A nanobody against a bacterial acyltransferase

The surface this nanobody covers is a helical patch with an adjoining loop, where hydrophobic side chains lie among basic and acidic ones. It belongs to the target, acyl-(acyl-carrier-protein)--UDP-N-acetylglucosamine O-acyltransferase. The structures and binding effects described here may be plausible, but all are computed and none is measured.

Target sequence: MAYAHIAHDCVVGSNVIMANCATLAGHVEVDNYVIFGGLCAVHQFCRIGKYAFISGLTGIPKDVPPYIIAAGPRAKPYGLNVVGLERHNFSKEEILILKKAYRLLFRSSLPLNTSLKIIQEELEGKHIEELVDFITNSKRGICR

Starting nanobody: EVQLVESGGGLVQAGGSLRLSCVASGITLSDDINAWYRQPPGNERDWVATIYSKGTLYADSVKGRFTVSRDNAKNTLYLQMNSLEPEDTATYYCWDLDDPIWGQGTLVTVSS

Numbering is sequential along each chain and follows no antibody scheme. Swaps are always in the binder, and each mutant is built on and compared with the baseline, the best design so far.

What does D32E do in CDR1, where D32 has no steady target contact? Predicted binding is essentially unchanged. The longer acid finds no lasting partner either, which probably explains the indifference.

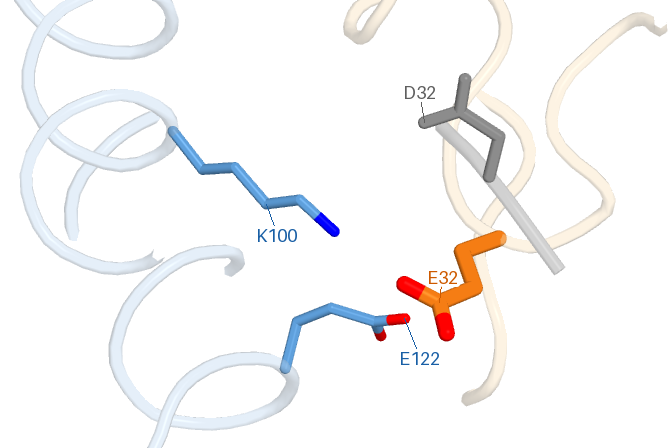
Close-up of D32E with target K100 and E122, showing the old side chain in gray, the new one in orange and target residues in blue. The close-ups each come from a single predicted structure, whose polar contacts are dashed; only those that persist from model to model count as bonds in the text.

In CDR3, D98 forms a salt bridge with target R103. How does D98W fare? It is predicted to impair binding. The tryptophan lies against target L96, K99, K100 and R103 and makes a backbone hydrogen bond to R103, but this apparently cannot replace a charge pair on so basic a patch.

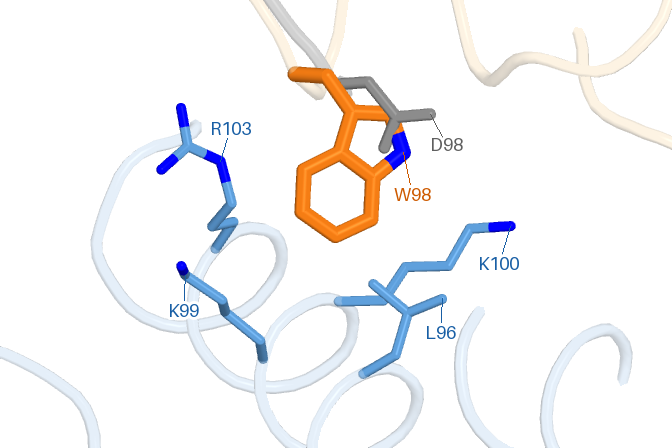
D98W with target L96, K99, K100 and R103.

In CDR2, Y52 rests on target I118 and E121 and hydrogen-bonds to E121, while S53 bonds to target E122 through backbone and side chain. What follows from Y52W with S53R? The pair is predicted to destabilize the complex. W52 keeps the I118 contact and the E121 bond, but R53 only grazes E122. Added bulk may disturb the loop's fit.

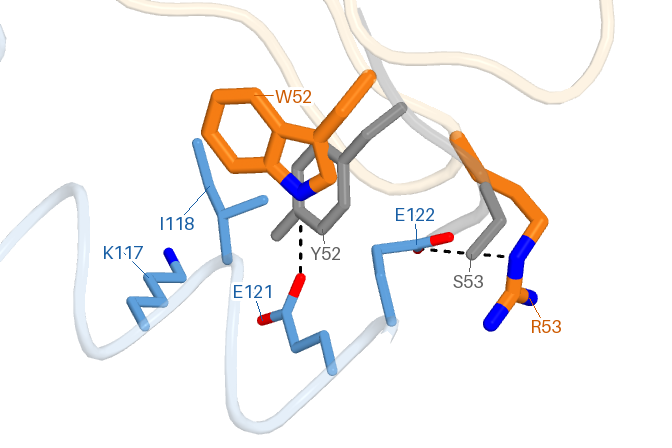
Y52W and S53R with target K117, I118, E121 and E122.

What if Y52R replaces that same tyrosine while L97Q replaces a CDR3 leucine lying against target K100, R103 and L104? This mutant is predicted to impair binding severely, and it has no reliable modelled position. Both swaps put polar groups against hydrophobic target residues, so either could be responsible.

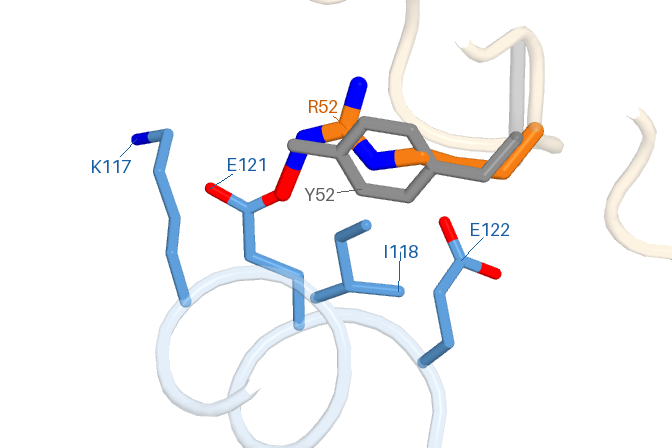
Y52R with target K117, I118, E121 and E122.

How does S53G, which removes the hydroxyl bonded to target E122, affect the complex? Predicted stability stays about level. Glycine keeps the backbone hydrogen bond and binder Y52 now touches E122, suggesting that the hydroxyl is dispensable.

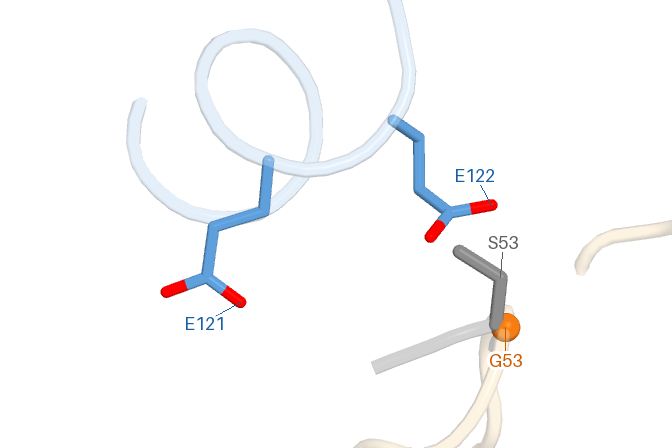
S53G with target E121 and E122.

What happens with L97R alone, at the leucine touching target K100, R103 and L104? It is predicted to destabilize the complex greatly, and no dependable arrangement emerges. Arginine probably sacrifices hydrophobic packing while bringing positive charge to an already positive site.

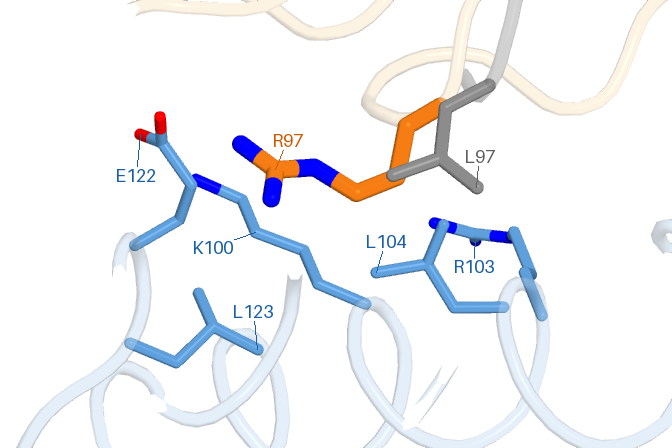
L97R with target K100, R103, L104, E122 and L123.

Y52H and S53I alter the tyrosine on target I118 and E121 and the serine on target E122. What is their joint effect? They are predicted to impair binding. Both new residues hydrogen-bond to E122, the isoleucine through its backbone, but histidine gives up I118 and E121. That loss may matter, even though binder T50 picks up I118.

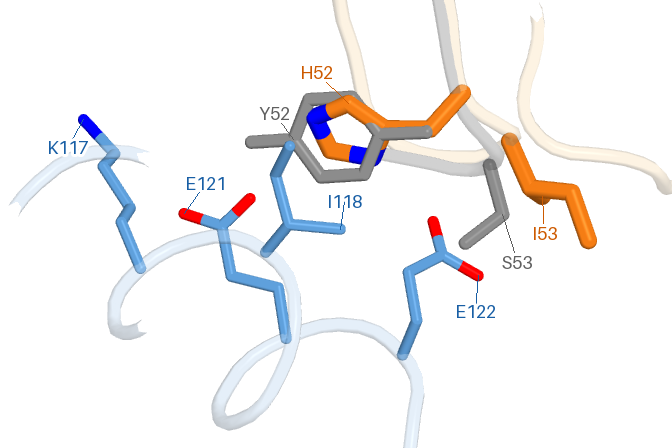
Y52H and S53I with target K117, I118, E121 and E122.

How does Y52W behave by itself, in place of the ring on target I118 and E121? It is predicted to destabilize the complex, with the binder's placement left uncertain. Tryptophan is thus unfavorable even without S53R, perhaps because its double ring fits poorly.

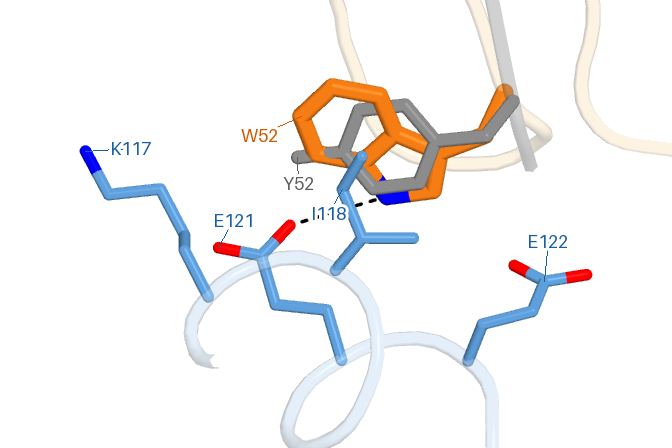
Y52W with target K117, I118, E121 and E122.

I33 in CDR1 touches target L104, I118 and E122, and S53 bonds to that same glutamate. What comes of I33Q with S53K? The mutant is predicted to impair binding sharply and cannot be placed with confidence. Losing a hydrophobic contact at position 33 is a plausible cause, but the swaps are not separated.

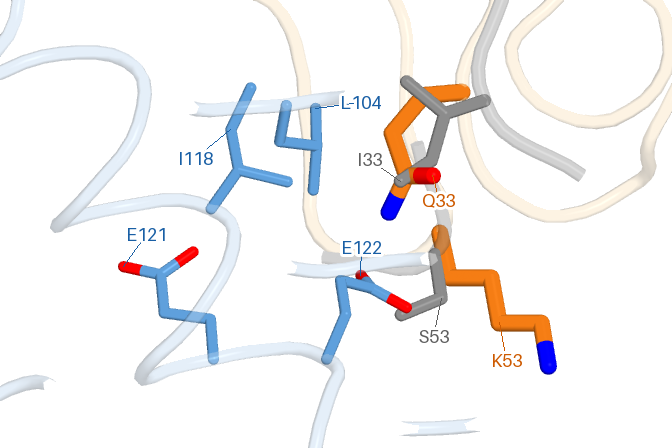
I33Q and S53K with target L104, I118, E121 and E122.

D31 in CDR1 has no steady partner, whereas Y52 engages target I118 and E121. What about D31N with Y52I? Together they are predicted to improve binding, and both enter the baseline. N31 remains unengaged, while I52 nestles against target I118, E121 and E122 without a hydrogen bond. Hydrophobic packing may suffice here, though removing the charge at position 31 could also contribute.

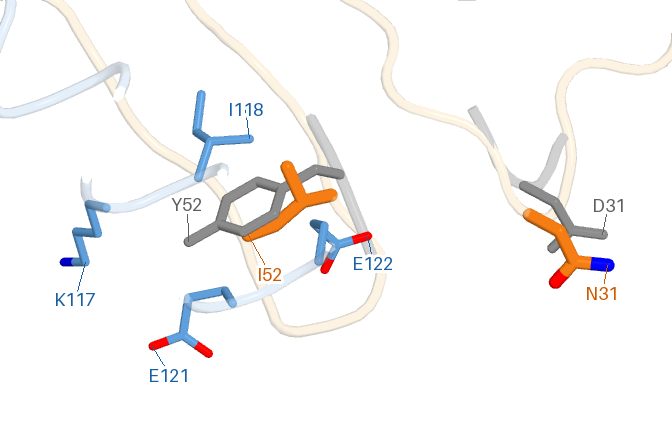
Y52I and D31N with target K117, I118, E121 and E122.

In this baseline, K54 in CDR2 only brushes target E121 and E122, and D98 pairs with target K100. Where do K54T and D98S lead? They are predicted to destabilize the complex. T54 gains a hydrogen bond to E121, but S98 scarcely reaches target K100 or R103. As with D98W, the lost salt bridge is a likely cost.

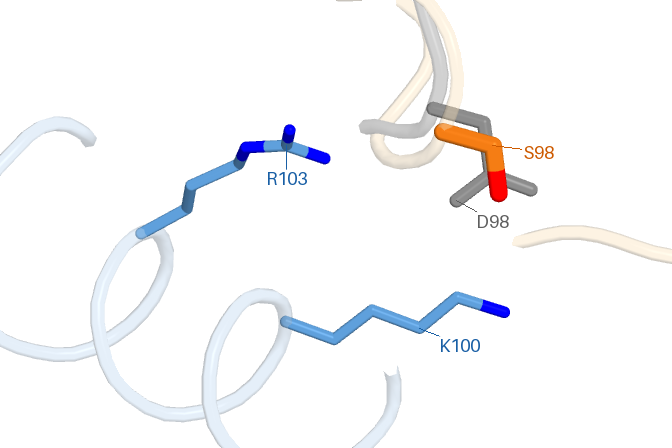
D98S with target K100 and R103.

L97 now lies on target K100 and L104, with a backbone bond to target R103, while S53 still holds target E122. How do S53G and L97E fare together? They are predicted to impair binding drastically, leaving no trustworthy pose. Since S53G was neutral earlier, suspicion falls on the glutamate: this position seems to need a nonpolar group despite its basic neighbors.

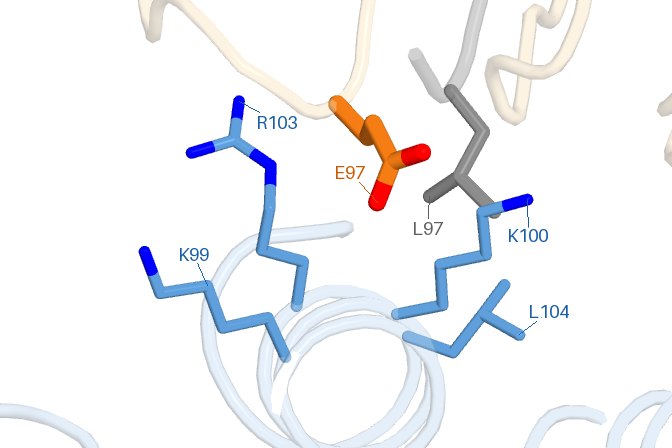
L97E with target K99, K100, R103 and L104.

What does I52V do to the residue touching target I118, E121 and E122? This swap is predicted to destabilize the complex. Valine keeps only the E122 contact, so it is probably too short to span the site.

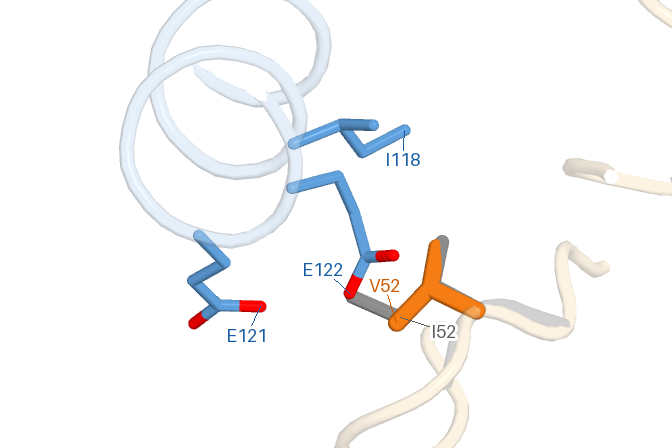
I52V with target I118, E121 and E122.

What results from S53R, at the serine bonded to target E122, combined with L97V, at the leucine on target K100 and L104? Predicted binding hardly moves, and the baseline stands. R53 retains the backbone bond to E122, and V97 keeps both packing partners but loses its bond to target R103. Binder I33 gains target L104 and I118, which may compensate.

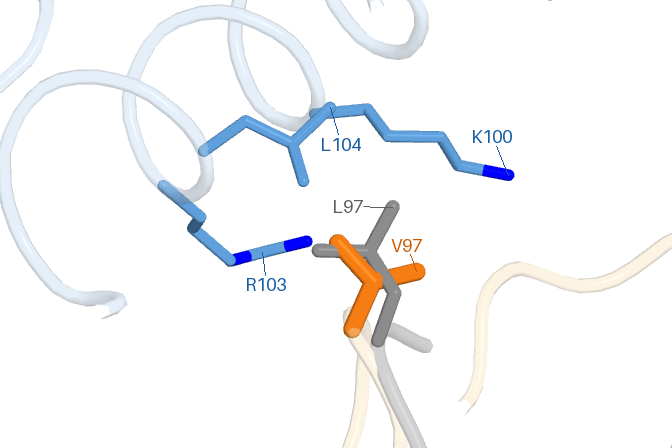
L97V with target K100, R103 and L104.

How does L97F compare with the leucine on target K100 and L104? It is predicted to impair binding. The ring touches both, along with target R103, but binder D98 loses its salt bridge to K100. The extra bulk may displace that neighbor.

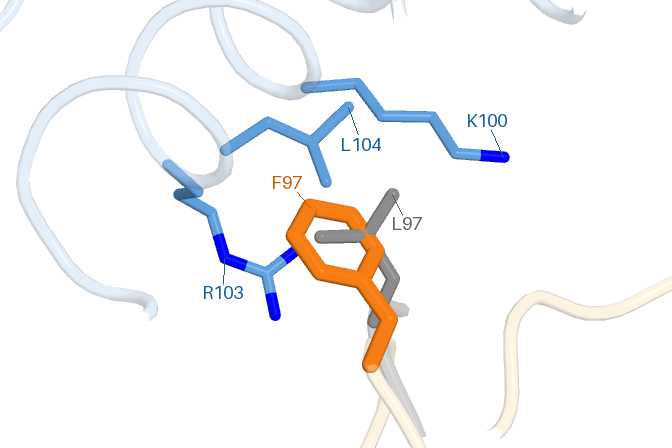
L97F with target K100, R103 and L104.

I52 touches target I118, E121 and E122, while binder P100 in CDR3 has no steady contact. What is the effect of I52Y with P100D? The pair is predicted to stabilize the complex and is carried forward. The restored tyrosine packs against I118 and E122 and hydrogen-bonds to E121, and binder D100 forms salt bridges with target R103 and R107. These charge pairs are an attractive explanation, although P100D is never tested alone.

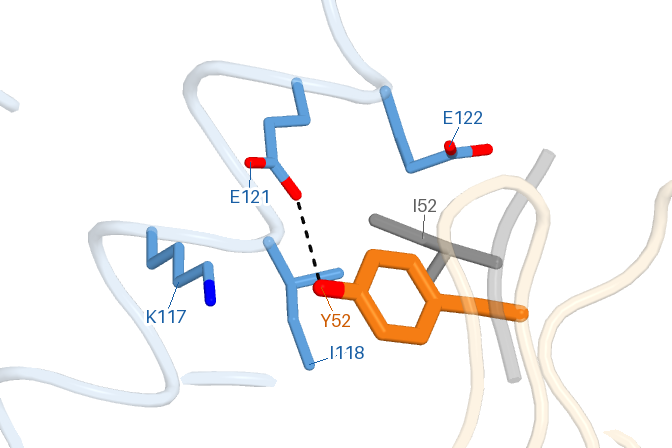
I52Y with target K117, I118, E121 and E122.

T50 in CDR2 makes only glancing contact with target L110. What does T50F change? It is predicted to improve binding and joins the baseline. The ring settles on L110, probably covering hydrophobic surface that threonine left exposed. Meanwhile, binder K54 gains a backbone bond to target E122, and binder L57 shifts from target I118 to T114.

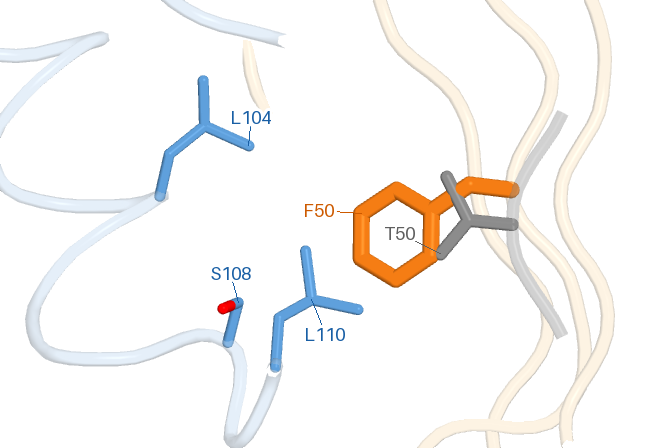
T50F with target L104, S108 and L110.

I33 now touches target E122, and Y52 lies on target I118 and E122. How do I33Y and Y52N fare? They are predicted to destabilize the complex severely, and the model finds no convincing placement. Crowding at position 33, lost packing at position 52, or both could be the cause.

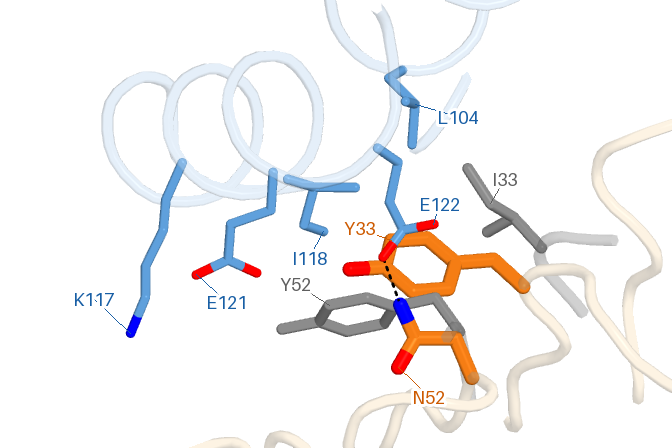
I33Y and Y52N with target L104, K117, I118, E121 and E122.

The best design overall carries D31N, T50F and P100D, with tyrosine back at position 52. It is predicted to bind far better than the starting nanobody, and its interface is modelled with confidence.

Final nanobody: EVQLVESGGGLVQAGGSLRLSCVASGITLSNDINAWYRQPPGNERDWVAFIYSKGTLYADSVKGRFTVSRDNAKNTLYLQMNSLEPEDTATYYCWDLDDDIWGQGTLVTVSS

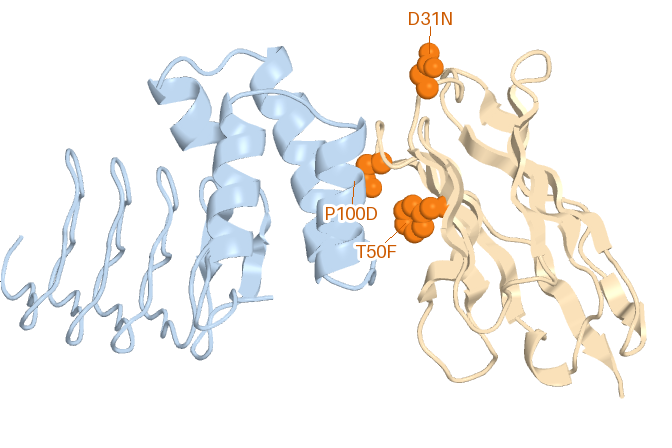
The final complex, with the target in pale blue, the binder in pale orange and the side chains that differ from the start as orange spheres.

Against the target's basic patch of K100, R103 and R107, the predictions favor acids at binder positions 98 and 100, beside a modest aliphatic residue at 97 that covers target L104. Leucine suits that position and valine appears tolerable, while every mutant with a polar, charged or aromatic residue there is predicted to impair binding.

At the target's loop, the predictions favor phenylalanine at binder position 50, against L110. Framework residues Y37 and W47 and CDR3 residue W95 also cover this loop, though they are never varied.

Around target I118, E121 and E122, they favor tyrosine or isoleucine at binder position 52 and argue against tryptophan, valine and, on evidence from paired swaps only, histidine, arginine and asparagine. Binder I33 is best kept, again judging from paired swaps, while position 53 seems to contribute mainly through its backbone. Throughout, the predictions favor matching size and charge to each site over simply adding bulk.